Q: The target is a zinc finger CHC2-type domain-containing protein: MRTLVPGRHGLDRFDRARLPDPLTYYAAELERLRPTGNSGRHASARCPFHDDTHPSLTVNLETGAFRCHVPECGAHGRGVLDFHMARYGLGFVAAAKELGAWRTTP

The starting binder is a nanobody, numbered sequentially along its chain: EVQLVESGGGLVQPGGSLTLSCAASGFTFSDYDMAWYRQAPGKKRELVAYIDDEGGTLYMKSVKGRFTISRDNAKNSVYLQMNSLRAEDTAVYYCAAKLYDSTIPYWGQGTLVTVSS

Co-folded model of the target and the binder:
Amino acid sequence: MRTLVPGRHGLDRFDRARLPDPLTYYAAELERLRPTGNSGRHASARCPFHDDTHPSLTVNLETGAFRCHVPECGAHGRGVLDFHMARYGLGFVAAAKELGAWRTTP
Amino acid sequence: EVQLVESGGGLVQPGGSLTLSCAASGFTFSDYDMAWYRQAPGKKRELVAYIDDEGGTLYMKSVKGRFTISRDNAKNSVYLQMNSLRAEDTAVYYCAAKLYDSTIPYWGQGTLVTVSS
Repeated sequence: MRTLVPGRHGLDRFDRARLPDPLTYYAAELERLRPTGNSGRHASARCPFHDDTHPSLTVNLETGAFRCHVPECGAHGRGVLDFHMARYGLGFVAAAKELGAWRTTP
Repeated sequence: EVQLVESGGGLVQPGGSLTLSCAASGFTFSDYDMAWYRQAPGKKRELVAYIDDEGGTLYMKSVKGRFTISRDNAKNSVYLQMNSLRAEDTAVYYCAAKLYDSTIPYWGQGTLVTVSS
């Protein structure tokens, strides 16, 4: 029964399709972005989650998944939204709004 | 001062080709990554192609195999060879350089590519 929750203000405002493309996002957010492997699907970069002087972060440019390979850091996530939340200390709604993935109702 | 000047845009038919050029000045070109972005009306600016300081390249999925980014460090220039152009490639194309930590990249004013029959 929906009578207690207005539909136009619900948490269904998130639109995954509006998330930025992972390549566009990570090229802007990461230092020392470098192709890895032979398919162009992955890249390495300097990890922003610890004091990293060598590229230790791997990102998937199709899904946005990321992982730091330094055990003491261990930062990881499944997409650009997870990355944005972790990097800037934001909750889901705030990160979705910053990434343009939160629809405003007409 | 940092300058990025794009050229080579124009009107082409679908299936046609264009080469975009970007002349850079005001920084040590060979030490930095370069990119081409594009923005169509009503759409977000998106990265089209990226080239690192050692020549490694990344492409957006829809242009891979059709577009080639290259750089000439002696001429402080980056290029985008665009083949098999489609109507959806119509956009303003921007050259960009990532010069400092997490600051927003420098851009040129852009060059318009229109793919239309």

A: All structures and outcomes here come from computed predictions, not from measurements of binding.

Q: What happens with D52F in CDR2, plus L99N and I104L in CDR3?

A: This mutant ranks far lower than its parent, the starting design. Binder Asp52 lies against target Arg34 and forms a salt bridge that phenylalanine cannot make, while binder Leu99 and Ile104 have no lasting target contacts. No reliable complex is predicted for the mutant, and the three effects cannot be separated.

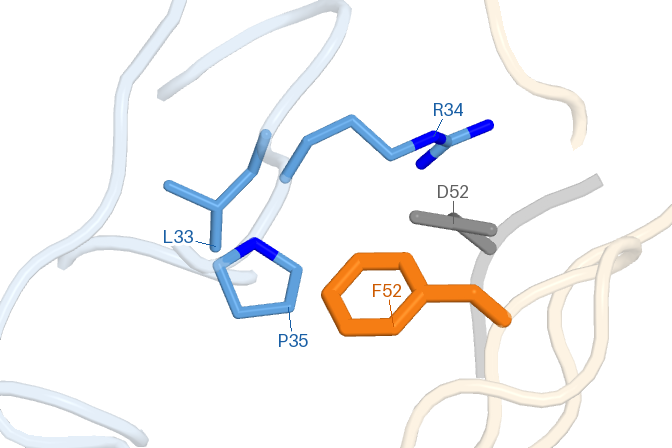
D52F is shown near target Leu33, Arg34 and Pro35, with the old side chain gray, the new one orange and target residues blue. Only one of the repeated predictions is pictured each time, with dashes for its possible hydrogen bonds; the text follows the consensus of the predictions, so the two can differ.

Q: And D52F paired with K98R in CDR3?

A: The pair is far inferior by the score, and its placement on the target is uncertain. In the parent, binder Lys98 hydrogen-bonds to the backbone of target Ala27 and Leu30. Arginine keeps the charge, but its broader tip may fit poorly there, or D52F alone may be responsible.

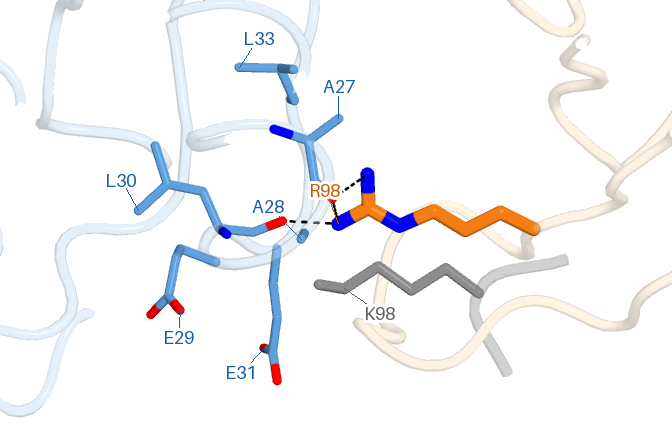
K98R appears beside target Ala27 through Glu31 and Leu33.

Q: How about D33Y, T57Y and K98D, one in each CDR?

A: Together they are predicted to be severely damaging, with no dependable binding arrangement. Binder Asp33 gives up its salt bridge to target Arg34, and aspartate cannot donate the hydrogen bonds that Lys98 does. Binder Thr57 only grazes target Pro35, so it has less to lose.

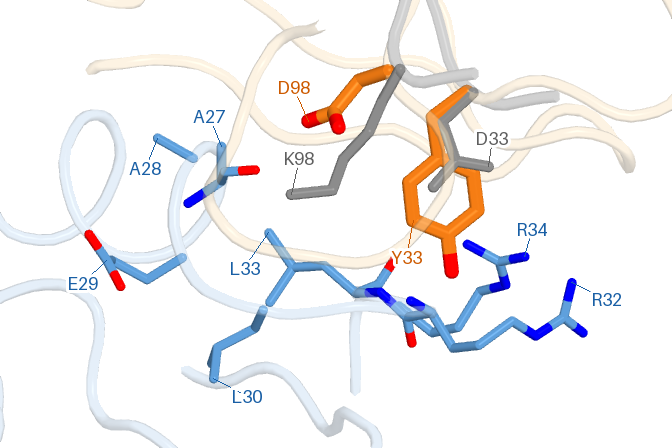
K98D and D33Y are overlaid on the parent's pose near target Ala27, Leu30 and Arg34.

Q: What do D52T in CDR2 and Y100L in CDR3 do?

A: The mutant ranks higher and becomes the parent. Binder Thr52 still rests against target Arg34, though without a salt bridge. Where Tyr100 has no stable contact, binder Leu100 makes a backbone-to-backbone hydrogen bond with target Arg32. Leucine may help the loop settle into place, but neither mutation can be credited alone.

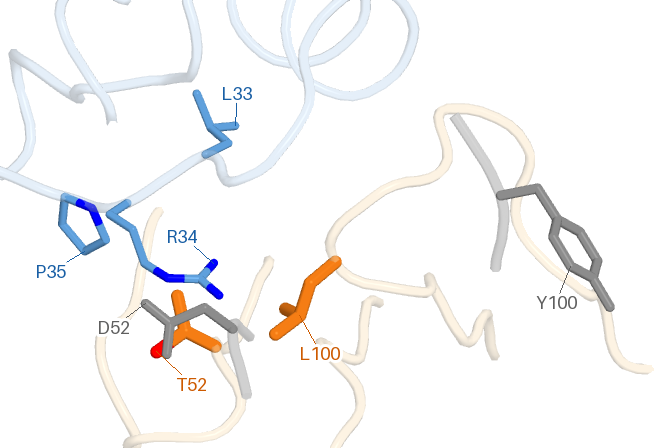
D52T and Y100L are shown with target Leu33, Arg34 and Pro35.

Q: On that parent, what about D33W, Y59M and D101W, again spanning the three CDRs?

A: They rank much lower, and no convincing complex emerges. The tryptophans remove salt bridges from binder Asp33 to target Arg34 and from binder Asp101 to target Arg32 and Arg46. Trading those charges for bulk probably matters more than replacing Tyr59, which just brushes target Leu23.

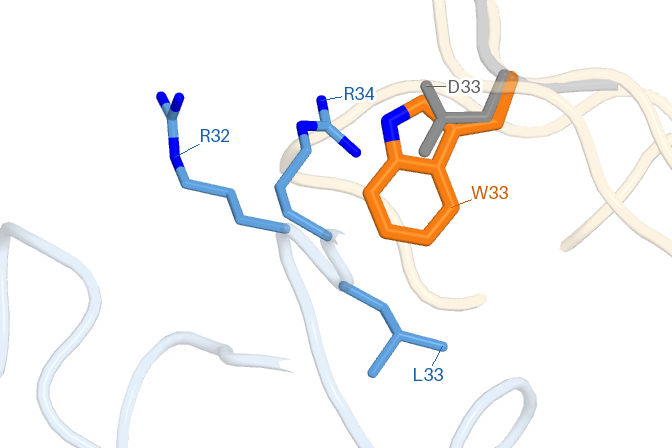
D33W is superimposed on the parent's pose beside target Arg32, Leu33 and Arg34.

Q: How does D33N fare with K98F and T103S in CDR3?

A: By the score, it is greatly inferior. Neutral Asn33 only skims target Leu33 and Arg34, without the salt bridge, and Phe98 loses lysine's hydrogen bonds. Binder Leu100 also loses its bond to target Arg32. Ser103 keeps threonine's contact with target Ala28 and adds a hydrogen bond to its backbone, and binder Tyr50 gains one to the backbone of target Leu33, apparently too little to compensate.

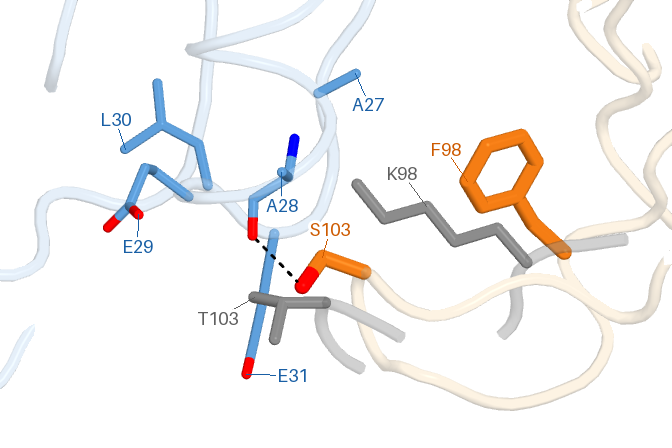
T103S and K98F are drawn with target Ala27 through Glu31.

Q: What about L58F alone, in CDR2?

A: It ranks lower. Binder Leu58 sits in a hydrophobic patch of target Leu23, Leu33, Pro35 and Leu61. Phenylalanine keeps these neighbors and also reaches target Arg34 and Ala43. Elsewhere, binder Tyr50 and Lys98 gain contacts, but Leu100 loses its bond to target Arg32 and Thr103 leaves target Ala28. The larger ring may shift the binder at CDR3's expense.

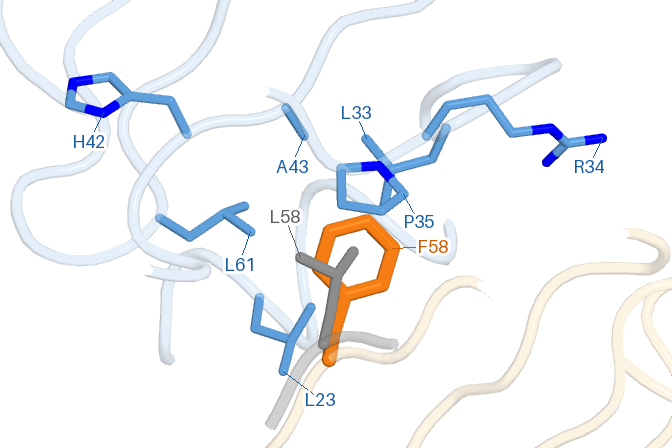
L58F is shown among target Leu23, Leu33, Pro35 and Leu61.

Q: And D101N by itself?

A: This mutation is predicted to be tolerated, with about the same rank, and the parent stays. Binder Asp101 pairs with target Arg32 and Arg46 but also lies near negatively charged target Glu31. Asparagine merely grazes that glutamate, so lost attraction and relieved repulsion may cancel.

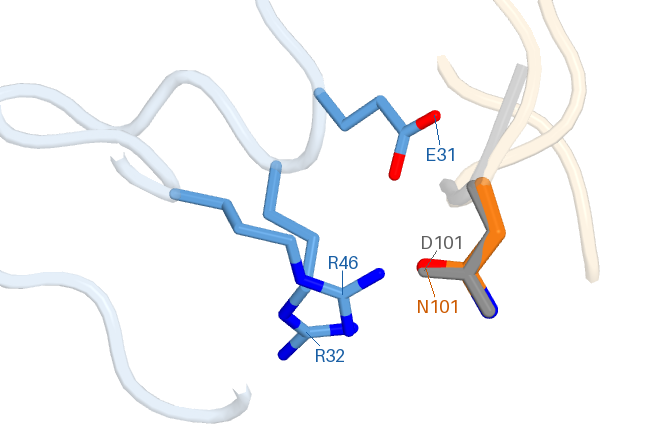
D101N appears with target Glu31, Arg32 and Arg46.

Q: What comes of T52F and D53S in CDR2, with L100Y?

A: The mutant ranks far below the parent and cannot be placed reliably. Binder Thr52 and Asp53 both engage target Arg34, by packing and a salt bridge respectively, while Leu100 bonds to the backbone of target Arg32. Disturbing the partners of both arginines may explain the drop.

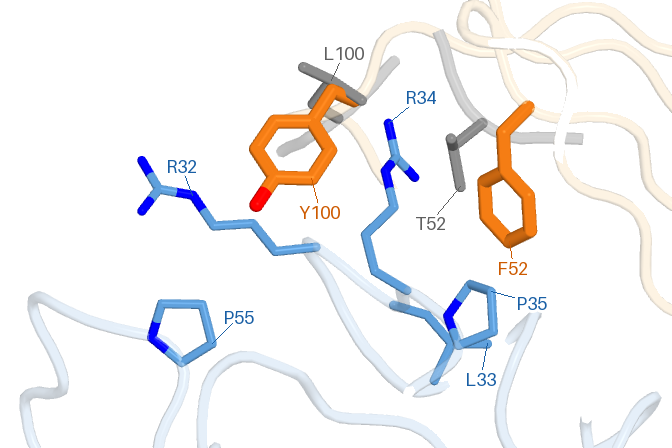
L100Y and T52F are shown near target Arg32, Arg34 and Pro35.

Q: What does D53T do on its own?

A: It is predicted to be advantageous, and joins D52T and Y100L in the parent. Binder Thr53 makes only faint contact with target Arg34, but neighboring Glu54 takes over the salt bridge from Asp53. The longer glutamate may reach the arginine with better geometry.

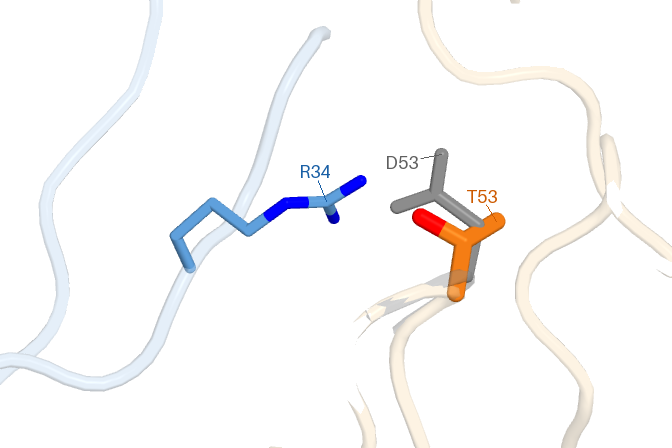
D53T is drawn beside target Arg34.

Q: How about E54D, G56V and Y59F, all in CDR2?

A: That combination is far inferior by the score. Asp54 keeps the charge but, one carbon shorter, loses both the packing and the salt bridge with target Arg34, which suggests that reach matters. Binder Val56 presses against target Pro35, which glycine hardly meets, and position 59 stays marginal to target Leu23.

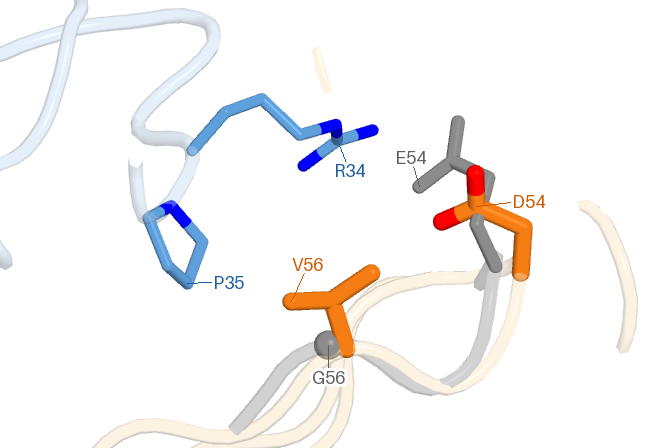
E54D and G56V appear with target Arg34 and Pro35.

Q: And Y50V with E54Y in the same loop?

A: Heavy damage is predicted, with no trustworthy pose. Binder Tyr50 has only a glancing contact with target Leu33 in this parent, so losing the salt bridge from Glu54 to target Arg34 is the likelier cause, though it is not isolated.

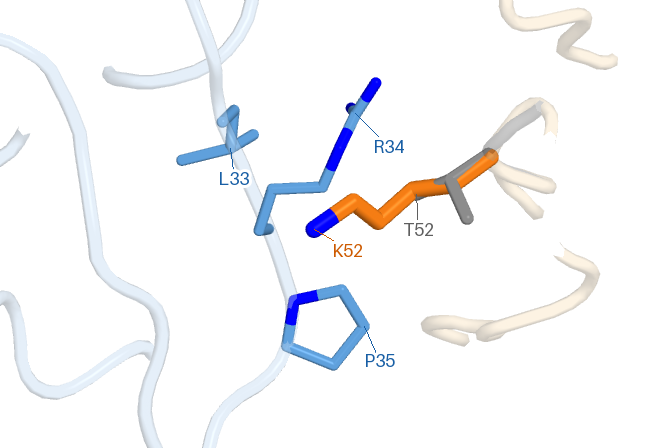
T52K is overlaid on the parent's pose near target Leu33, Arg34 and Pro35.

Q: What about T52K with L100T?

A: This mutant ranks far lower, and its docking is unresolved. Lysine puts a positive charge where binder Thr52 meets target Arg34, which could repel it. Threonine may also be a poor substitute for Leu100, which in this parent both lies against target Arg32 and bonds to its backbone.

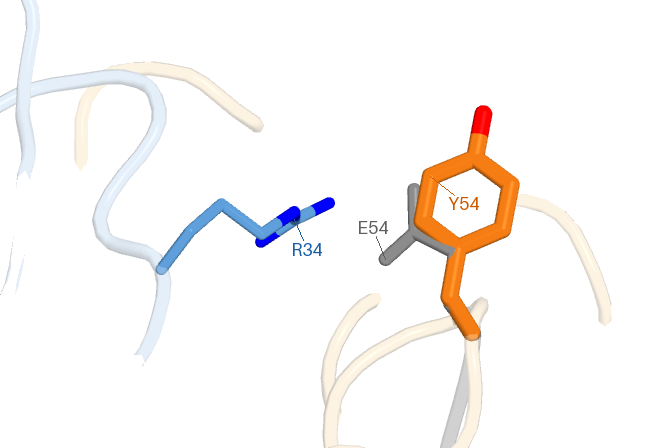
E54Y is superimposed on the parent's pose beside target Arg34.

Q: What does T52F do with no other mutation?

A: It is predicted to be severely damaging, leaving no credible complex. Threonine fits against target Arg34, where a phenyl ring probably lacks room. Phenylalanine here could therefore be enough to explain the earlier mutants that carry it.

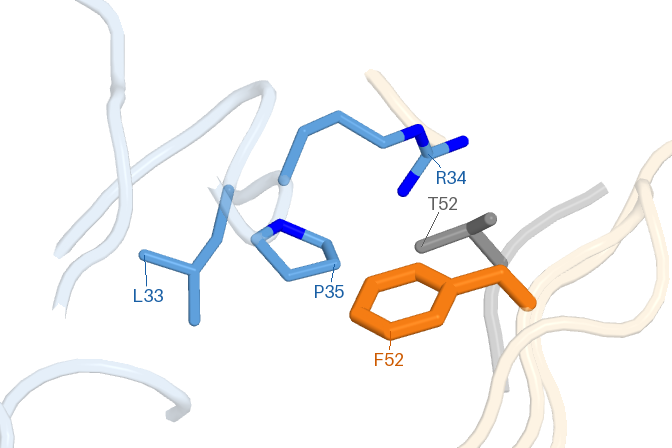
T52F is shown with target Leu33, Arg34 and Pro35.

Q: How does T103L fare?

A: Its rank is essentially unchanged, so it is not carried forward. Binder Thr103 contacts target Ala28, Glu29 and Leu30, while leucine covers Glu29, Leu30 and Glu31. Shifting the packing along this partly acidic stretch seems to offer little.

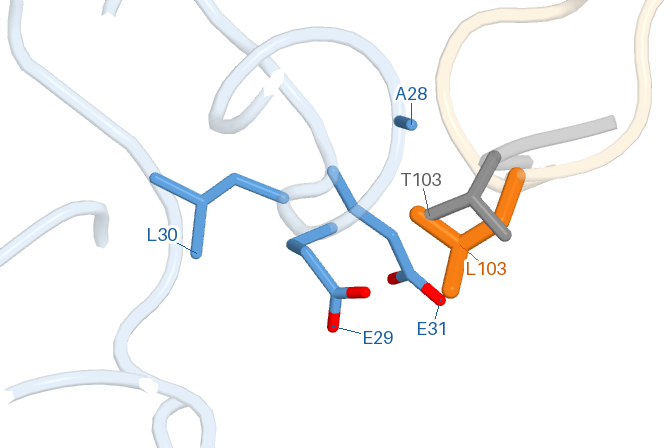
T103L appears beside target Ala28 through Glu31.

Q: What about K98W, L100K and D101K in CDR3?

A: They rank much lower, with no well-defined complex. In the parent, binder Lys98 bonds to the backbone of target Ala27, Leu100 engages target Arg32, and Asp101 pairs with target Arg32 and Arg46. Two new lysines facing those arginines plausibly cause repulsion, and tryptophan may add crowding.

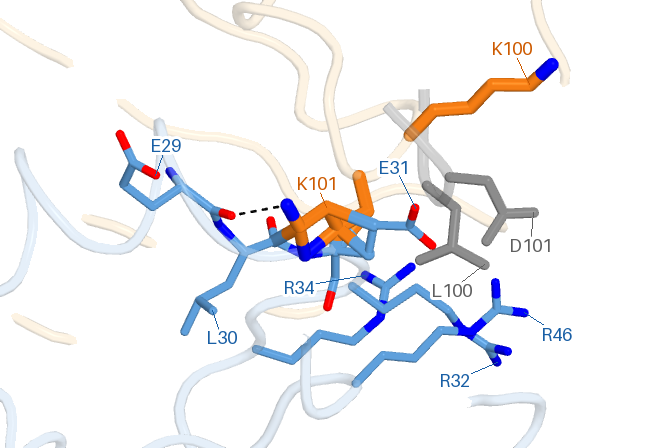
D101K and L100K are drawn near target Glu31, Arg32 and Arg46.

Q: And L99S, T103R and P105F in that loop?

A: This mutant is superior by the score and becomes the parent. Binder Arg103 keeps threonine's packing against target Glu29 and adds a salt bridge to it, plus a hydrogen bond to target Tyr88, despite the like charge of target Arg87 nearby. Phe105 lies on target Ala27 and Ala28, whereas proline has no lasting contact. Binder position 99 stays uninvolved, and Lys98 loses its bond to target Ala27. Arg103 and Phe105 plausibly supply the gain, though neither is isolated.

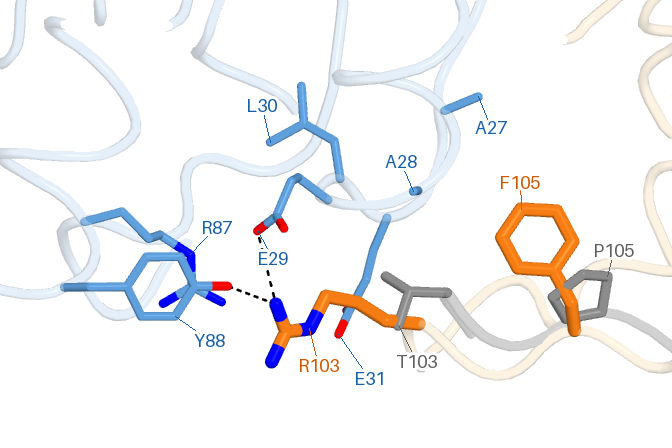
T103R and P105F are shown with target Ala27, Ala28, Glu29, Arg87 and Tyr88.

Q: Which design ranks highest overall?

A: The one carrying D52T, D53T, L99S, Y100L, T103R and P105F, which ranks far above the start and has a confidently predicted interface: EVQLVESGGGLVQPGGSLTLSCAASGFTFSDYDMAWYRQAPGKKRELVAYITTEGGTLYMKSVKGRFTISRDNAKNSVYLQMNSLRAEDTAVYYCAAKSLDSRIFYWGQGTLVTVSS

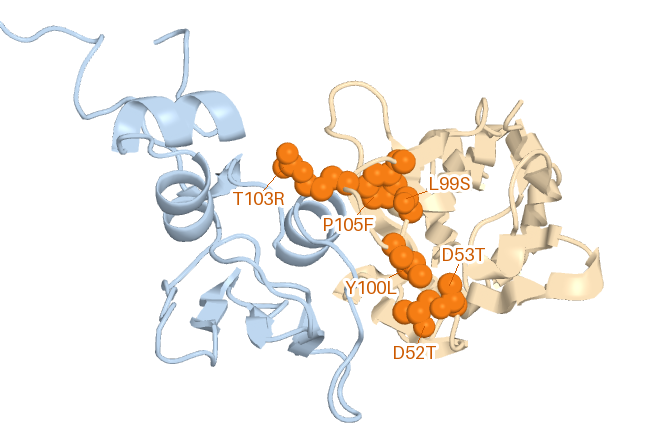
The whole final complex is shown with the target pale blue, the binder pale orange and side chains that differ from the start as orange spheres.

Q: What does this target want from a binder?

A: The predictions favor surrounding target Arg34 with binder Asp33, a long acidic Glu54 and a compact Thr52, with threonine preferred to aspartate at 53. Leucine at 58 suits the hydrophobic patch better than phenylalanine.

In CDR3, they favor Lys98 donating a hydrogen bond to the target backbone, Leu100 against target Arg32, and Arg103 at target Glu29 together with Phe105 over target Ala27 and Ala28. Position 101 accepts aspartate or asparagine. Framework Lys44, Leu47 and Lys64 contact the target in both the starting and final models, but alternatives there are untested.

The clearest thing to avoid is phenylalanine at 52. Combined mutants also argue, less directly, against replacing binder Asp33, Glu54 or Lys98, and against placing positive charges opposite target Arg32 and Arg34.